Student: The target is a bacterial nuclear transport factor 2 family protein: MKLKTILTLAVLCFTLTSVTTAQQSDDHEAVRQAVLDYVEGIYEVQPDRIERSVSRELAKVGYWREKDGGTYSESRMSFEQLVEVAKNWNKKGRVDPKTALKEVVIYEIVDQTATVKLRAHWGIDYMHLAKKEGKWLIMNVLWQSPPPQDVK

The starting binder is a nanobody: QVQLVESGGGLVQAGGSLRLSCAASGFTKKIEVMAWFRRAPGKEREFVAAINLKLGSTYYADSVKGRFTISRDHAKNTVSLQMNSLRPEDTAVYYCAALKIVMSFRYLEDFVSYWGQGTRVTVSA

Here is the predicted structure of the unmutated complex.
């Protein structure tokens, strides 16, 4: 194999690596922004941020209980109901948006889909997102209120 | 638009009973929960009871559990509150409320979309 052939293969590998890295960085930021629109939209009473970050075919199921314990209740929520949450959840300012918990952990982005965990004031949201027409949207949420002891 | 009209309030002696009704009209198909709240003189409004219209499940404040019963009449699009073993501390204006979602009973009032005008209940000693 000639030295020029080896250099050509090396340059091609660097080019492919650079493009893949840039695409993953753009997707990573877009996925993070969609999750931030979700949580900040609720904290800041901005339902338009839900409308732009969440699929209208949202499947959201959660298990919640009061802080003093008791049995978990199941909640199922449509897209329209989530928009109502964004209008009402913090309208009285019970939670300060500047200090409220909003920890975003992106577990994986695989071209068309992503898996994310959001830790927020209300609990833990496990999310799946999909890229649709160049835009990352939250497709489903499985969530719970904070457990009785901090296991994480 | 949804309109809620309460009825059935009045004066009753301690130990007696009253039945409140709330008639809902307008575009009610997106209402998930109906609830009763009350405001005693000089106090903040507090939760009393709620019913999930699809599942039929009911929830009560500790102060009324075992004495009050919330129910729905499917045929008349009404929700009722049967109040038994009434006490003077139950004296309040009772409000019907409609909610499009339920997130927490602790902050249920924050999610109320529509309020009725209230009906007065007075329980004499």
């Amino acid at each position: 194999m000639k030295l020029k052939t080896i250099l050509t293969l090396a340059v091609l590998c660097f080019t492919l690596t650079s493009v893949t890295t840039a695409q993953q960085s753009d997707d990573h930021e877009a996925v993070r922004q969609a999750v931030l629109d979700y949580v900040e939209g609720i904290y800041e009473v901005q339902p338009d941020r839900i409308e732009r970050s969440v699929s209208r075919e949202l499947a959201k199921v959660g298990y919640w209980r009061e802080k003093d314990g008791g049995t978990y209740s199941e909640s199922r929520m449509s897209f329209e109901q989530l928009v109502e949450v964004a209008k009402n959840w913090n309208k009285k300012g019970r939670v300060d948006p500047k200090t409220a918990l909003k920890e975003v952990v992106i577990y994986e982005i695989v071209d068309q889909t992503a898996t994310v965990k959001l830790r927020a004031h209300w609990g833990i949201d496990y999310m799946h997102l999909a890229k649709k027409e160049g835009k990352w949207l939250i497709m489903n949420v499985l969530w719970q209120s904070p457990p009785p002891q901090d296991v994480k | 638009q949804v309109q809620l009209v309460e009825s059935g309030g009045g004066l009753v002696q301690a130990g007696g009973s009253l039945r409140l009704s709330c008639a809902a009209s307008g575009f009610t198909k997106k209402i998930e929960v109906m609830a009763w709240f009350r405001r005693a003189p000089g106090k903040e409004r507090e939760f009393v009871a709620a019913i999930n219209l699809k599942l039929g499940s009911t929830y009560y404040a500790d102060s009324v559990k075992g004495r009050f019963t919330i129910s729905r009449d499917h045929a008349k699009n009404t929700v009722s509150l049967q109040m038994n073993s009434l006490r003077p501390e139950d004296t309040a204006v009772y409000y019907c409320a409609a909610l499009k979602i339920v997130m927490s009973f602790r902050y249920l009032e924050d999610f109320v979309s529509y309020w009725g005008q209230g009906t007065r209940v007075t329980v004499s000693a």

How does it sit on the target?

Tutor: Mostly through its CDR3 loop. Numbering sequentially along each chain, binder Ile101, Met103 and Phe111 cover a target surface that includes Met77, Val85, Trp89 and Trp143. Around them, binder Glu32 hydrogen-bonds to target Gln81, binder residues 104 to 106 hold target Glu66, and binder Asp110 pairs with target Lys92 and Arg94. All structures and binding effects here come from computation, not measurement.

Student: What happens with lysine 100 to asparagine, tyrosine 107 to aspartate and phenylalanine 111 to leucine in the binder?

Tutor: Lys100 forms a salt bridge with target Glu84, Tyr107 rests on target Arg94, and Phe111 lies against target Asn88 and Trp89. Together the substitutions are expected to reduce affinity. No reliable bound structure emerges, and none can be blamed individually.

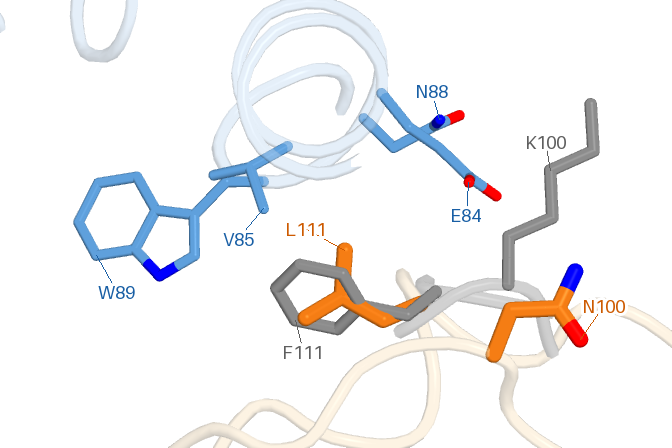
Phenylalanine 111 to leucine and lysine 100 to asparagine, old side chains gray and new ones orange, with target Glu84, Val85, Asn88 and Trp89 in blue. Throughout, dashed lines are the polar contacts of just the one model drawn; the description keeps to bonds found in a majority of the models.

Student: And arginine 106 to tyrosine?

Tutor: Arg106 hydrogen-bonds through its backbone to target Glu66. Predicted affinity falls. The variant's placement is uncertain, but a positive side chain may suit that acidic neighbour better.

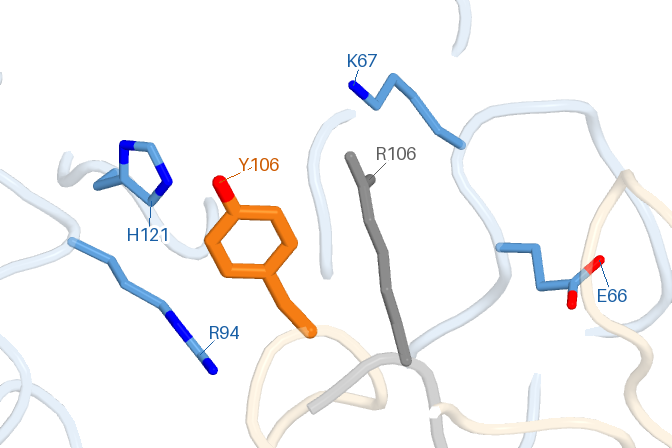
Arginine 106 to tyrosine, with target Glu66, Lys67, Arg94 and His121.

Student: What about isoleucine 101 to tyrosine, methionine 103 to isoleucine and tyrosine 107 to tryptophan?

Tutor: Ile101 touches target Gln81 and Val85, Met103 reaches target Met77, Val85 and Trp143, and Tyr107 meets target Arg94. This set is expected to reduce affinity. Larger rings or altered branching might fit poorly, though there is no dependable structure to show it.

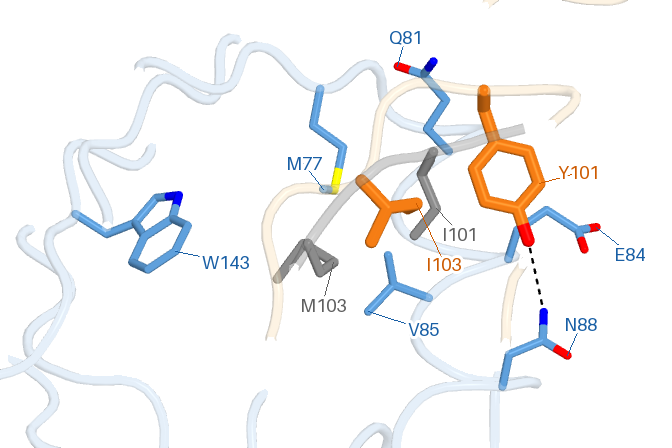
Isoleucine 101 to tyrosine and methionine 103 to isoleucine, with target Met77, Gln81, Val85 and Trp143.

Student: Suppose arginine 106 to tyrosine comes with serine 113 to threonine.

Tutor: Arg106 has its backbone bond to target Glu66, while Ser113 only grazes target Glu84. Weaker binding is predicted, with no clear bound arrangement. The threonine apparently does not make up for the tyrosine.

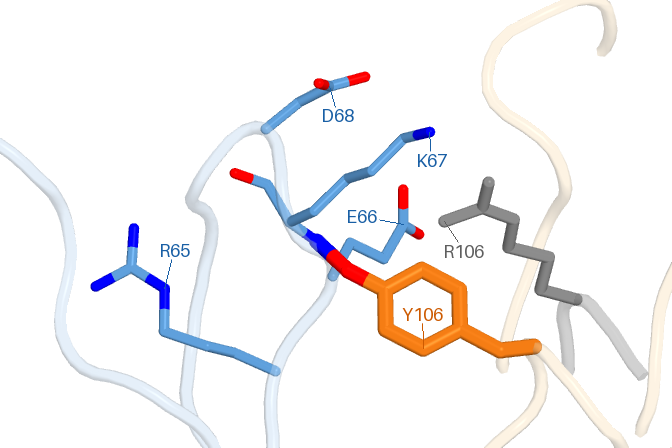
Arginine 106 to tyrosine, with target Arg65, Glu66, Lys67 and Asp68.

Student: How do leucine 55 to arginine and phenylalanine 105 to threonine fare?

Tutor: Leu55, in CDR2, has no lasting contact. Phe105 leans on target Trp64 and bonds through its backbone to target Glu66. The pair is expected to enhance affinity greatly. Thr105 keeps the backbone bond and adds a side-chain hydrogen bond to Glu66, while binder Tyr59 now lies against Trp64. Arg55 settles against target Arg76 despite their like charges. A small hydroxyl group plausibly suits the glutamate, but neither substitution is isolated. Both enter the parent sequence, the design on which subsequent variants are built and judged.

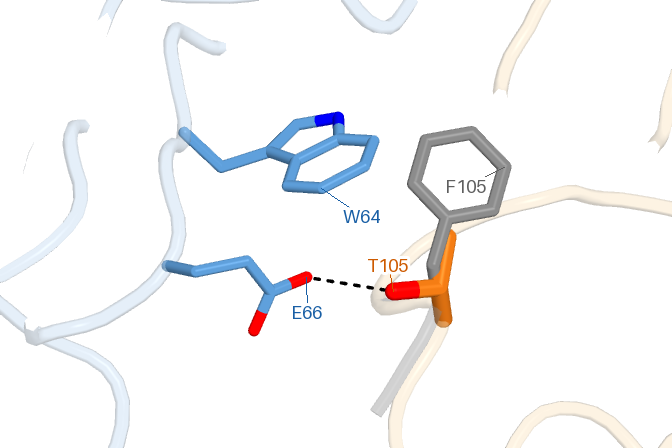
Phenylalanine 105 to threonine, with target Trp64 and Glu66.

Student: What of isoleucine 101 to leucine with arginine 106 to aspartate?

Tutor: Here Ile101 contacts target Met77 and Gln81, and Arg106 just brushes target Glu66. The variant is expected to reduce affinity. Leu101 touches target Gln81 and Val85, while Asp106 puts negative charge beside Glu66. Repulsion is a likely contributor, although the leucine may share responsibility.

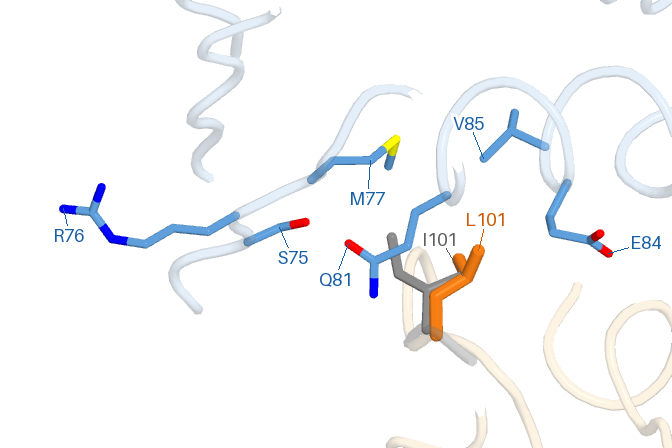
Isoleucine 101 to leucine, with target Met77, Gln81 and Val85.

Student: And tyrosine 107 to aspartate alone?

Tutor: Tyr107 still rests on target Arg94. A large loss of affinity is predicted, and the binder cannot be placed with confidence. This parent may depend on the ring's packing, which a short acid cannot supply.

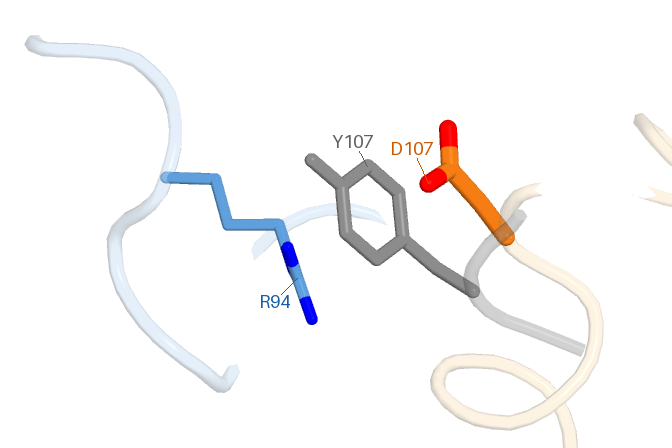
Tyrosine 107 to aspartate, with target Arg94.

Student: What follows from tyrosine 59 to asparagine plus phenylalanine 111 to valine?

Tutor: Tyr59, in CDR2, contacts target Trp64, and Phe111 covers Val85, Asn88 and Trp89 on a target helix. These substitutions are expected to reduce affinity sharply. No trustworthy structure results, so lost aromatic packing at either site is only an inference.

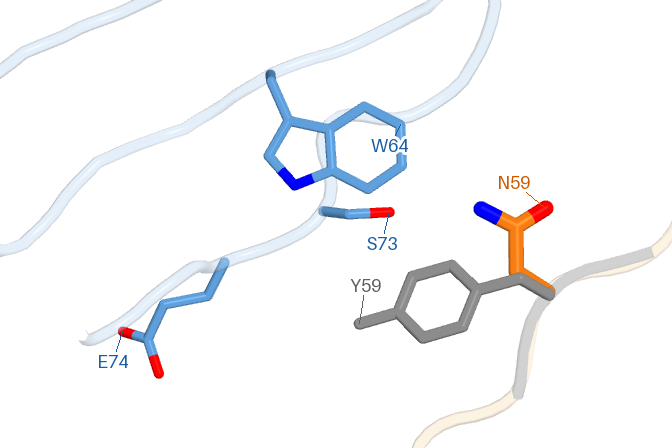
Tyrosine 59 to asparagine, laid onto the parent's pose, with target Trp64, Ser73 and Glu74.

Student: How about glutamate 32 to glycine?

Tutor: From CDR1, Glu32 hydrogen-bonds to target Gln81. Computed affinity drops. Gly32 makes no stable contact, and other links disappear: binder Arg55 with target Arg76, binder Lys100 with target Gln81, and binder Ile101 with target Met77. Removing the side chain altogether may loosen the neighbouring loops.

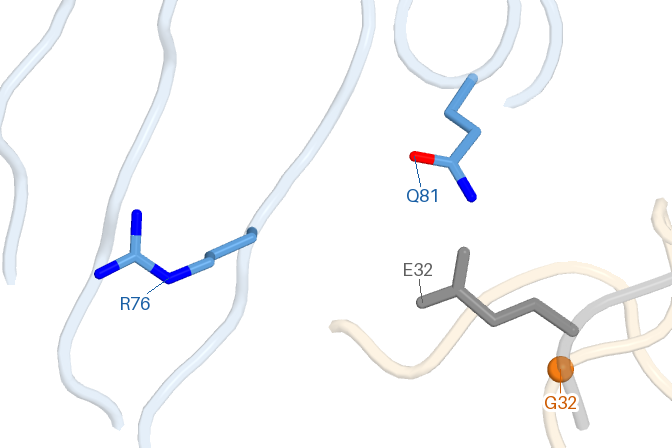
Glutamate 32 to glycine, with target Arg76 and Gln81.

Student: What does phenylalanine 111 to leucine do by itself?

Tutor: Phe111 spans target Val85, Asn88 and Trp89. The substitution is expected to reduce affinity. Leu111 retains only Asn88, and binder Thr105 loses its backbone bond to target Glu66. In this setting, leucine seems to cover the helix less fully.

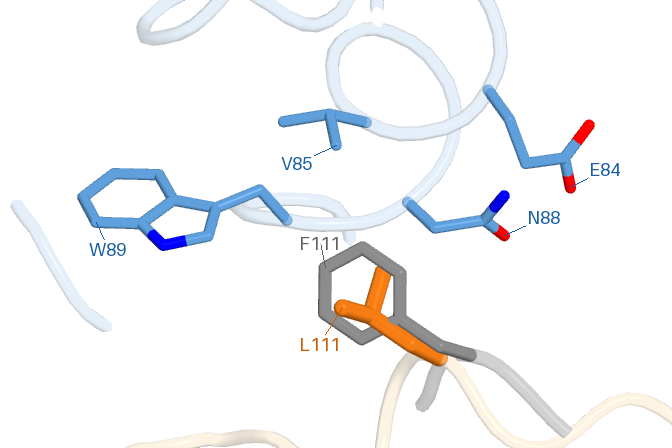
Phenylalanine 111 to leucine, with target Val85, Asn88 and Trp89.

Student: And tyrosine 107 to glutamate?

Tutor: That replaces the ring lying on target Arg94. Binding is predicted to be much weaker. Glu107 hardly reaches target Trp89 or Arg94 and forms no salt bridge, suggesting that opposite charge does not replace packing in this parent.

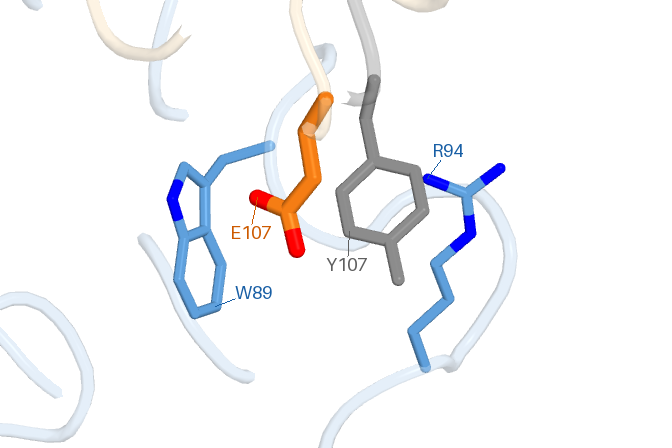
Tyrosine 107 to glutamate, with target Trp89 and Arg94.

Student: What about serine 104 to proline?

Tutor: Ser104 now makes only glancing contact with target Trp64 and Glu66. Proline is expected to enhance affinity. Its ring sits against Trp64, binder Tyr59 leaves that tryptophan to hydrogen-bond with target Ser73, and binder Val102 and Tyr107 gain target Ser75 and Trp89 respectively. Some packing by binder Arg55 and Lys100 is lost. Proline probably offers nonpolar surface while restraining the loop, and it joins the parent sequence.

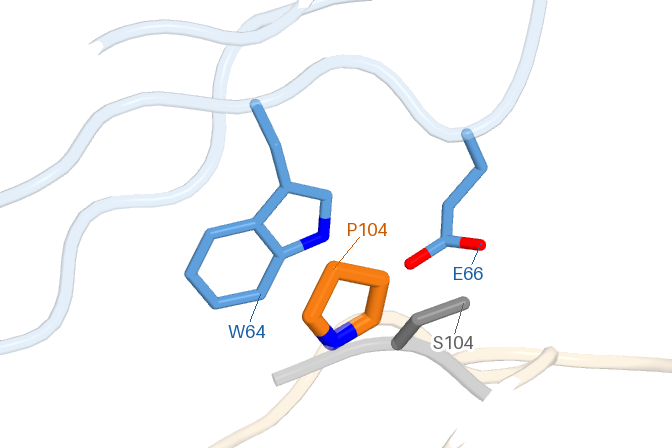
Serine 104 to proline, with target Trp64 and Glu66.

Student: With proline present, how does phenylalanine 111 to leucine fare?

Tutor: Phe111 still covers target Val85, Asn88 and Trp89. This time the expected reduction in affinity is large. The bound arrangement is unresolved, so contacts cannot explain the greater cost.

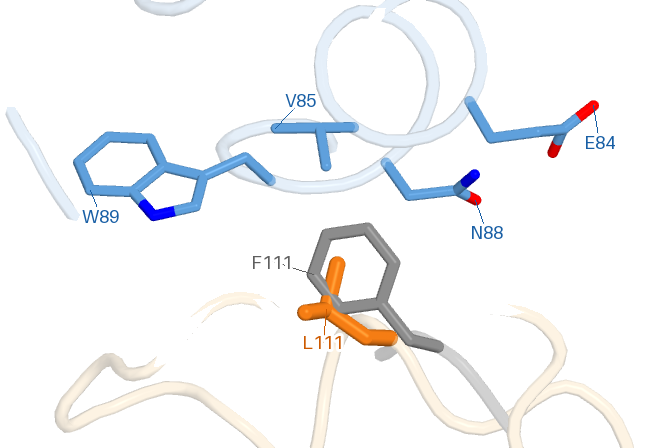
Phenylalanine 111 to leucine, with target Glu84, Val85, Asn88 and Trp89.

Student: Consider glutamate 32 to leucine, lysine 100 to asparagine and tyrosine 107 to aspartate.

Tutor: Glu32 and the backbone of Lys100 bond to target Gln81, while Tyr107 contacts target Trp89 and Arg94. Affinity is expected to stay about the same. Asn100 preserves the backbone bond, Leu32 and Asp107 scarcely touch the target, and binder Asp110 gains packing against target Lys91 and Lys92. That might compensate for the missing ring, whose importance seems to depend on context. The parent sequence is kept.

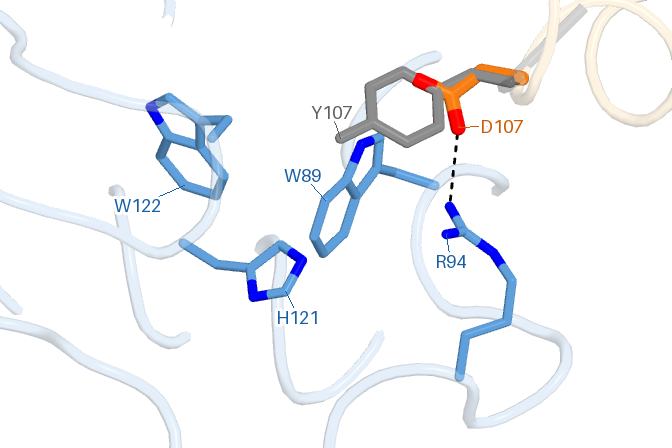
Tyrosine 107 to aspartate, with target Trp89, Arg94, His121 and Trp122.

Student: What if methionine 103 to leucine accompanies phenylalanine 111 to leucine?

Tutor: Met103 now only skims target Trp64, Met77, Val85 and Trp89, while Phe111 lies along the helix. The pair is expected to reduce affinity substantially. Leu103 contacts target Met77 and Val85, but Leu111 holds only target Asn88, and binder Tyr59 and Val102 lose contacts with the target's strands. Incomplete coverage of the helix may again contribute.

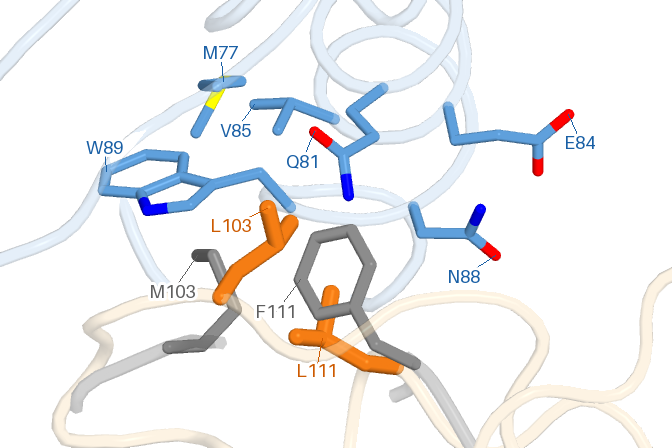
Phenylalanine 111 to leucine and methionine 103 to leucine, with target Met77, Val85, Asn88 and Trp89.

Student: And methionine 103 to leucine, glutamate 109 to isoleucine and phenylalanine 111 to leucine together?

Tutor: Met103 and Phe111 sit as just described, and Glu109 has no persistent target contact. This variant is expected to enhance affinity greatly. Leu103 now meets target Met77 and Trp143, and Leu111 reaches target Trp89 as well as Asn88. Binder Ile101 gains target Glu84 and Val85, and binder Val102 adds a backbone bond to target Ser75, although binder Tyr107 leaves target Arg94 and binder Asp110 loses its salt bridge to target Lys92.

Only Ile109 distinguishes this from the previous variant, so it makes the difference in this background. Yet it merely brushes target Arg94, which suggests an indirect effect, perhaps reshaping CDR3 so the leucines fit. All three substitutions are carried forward.

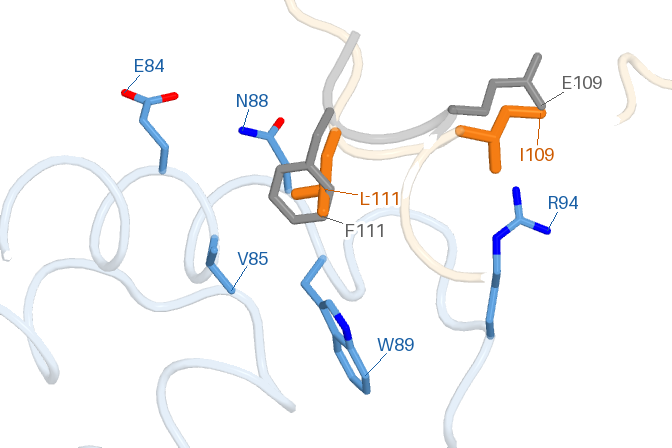
Phenylalanine 111 to leucine and glutamate 109 to isoleucine, with target Asn88, Trp89 and Arg94.

Student: What does proline 104 to valine do?

Tutor: Pro104 now nestles against target Trp64 and Trp143. Predicted affinity falls steeply. Val104 keeps only Trp64, binder Val102 loses that tryptophan, and binder Tyr59 loses its bond to target Ser73. Contacts regained around target Lys92 and Arg94 apparently do not compensate. Proline's shape and backbone restraint seem to matter beyond hydrophobicity, and it stays.

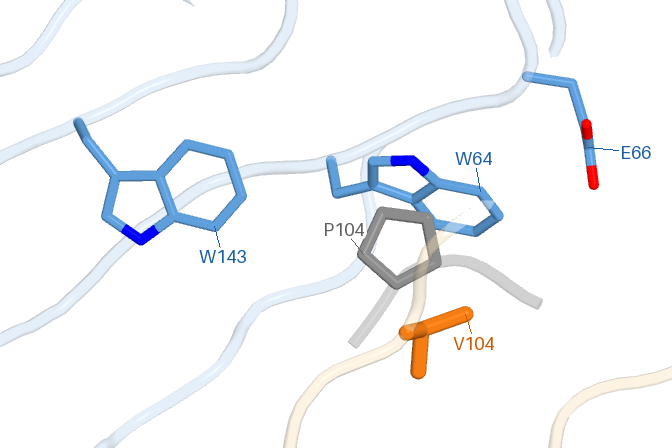
Proline 104 to valine, with target Trp64, Glu66 and Trp143.

Student: Which design ranks highest overall?

Tutor: The one carrying Arg55, Leu103, Pro104, Thr105, Ile109 and Leu111. Its interface is confidently modelled, and it is expected to bind far more strongly than the starting design.

Its sequence is: QVQLVESGGGLVQAGGSLRLSCAASGFTKKIEVMAWFRRAPGKEREFVAAINLKRGSTYYADSVKGRFTISRDHAKNTVSLQMNSLRPEDTAVYYCAALKIVLPTRYLIDLVSYWGQGTRVTVSA

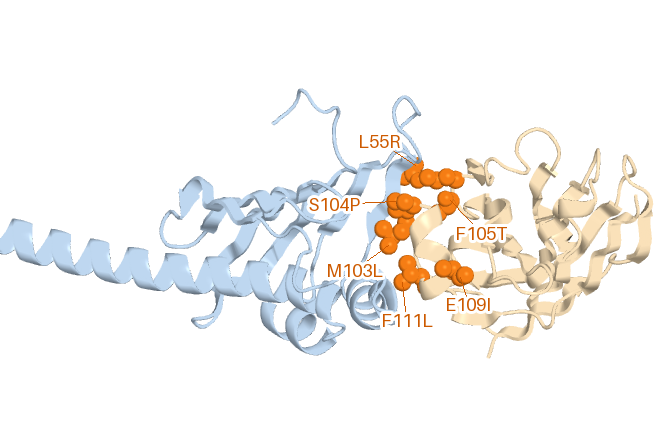
The whole final complex, target pale blue and binder pale orange, with side chains that differ from the start as orange spheres.

Student: So what does this target want from a binder?

Tutor: The predictions favor a CDR3 with a closely fitted nonpolar centre: Ile101 against the target helix, Val102 along target Ser75, Leu103 on target Met77 and Trp143, and especially Pro104 against target Trp64 and Trp143. Binder position 111 needs a hydrophobic side chain that reaches target Trp89. Phenylalanine does so, while leucine is favored only in the company of Leu103 and Ile109.

Around that centre, the favored design supplies polar partners: Glu32 for target Gln81, Tyr59 for target Ser73, Thr105 for target Glu66, Arg55 for target Glu74 and Asp110 for target Arg94. Arg55 and Thr105 are supported only as a pair. Tyrosine is the safer choice at binder position 107, where it ends up against target Trp89 and Trp122.

In the binder, the predictions disfavor glycine at 32, valine at 104, tyrosine or probably an acid at 106, and usually an acid at 107. They also favor judging CDR3 substitutions in combination, since a residue with almost no target contact can change how its neighbours fit.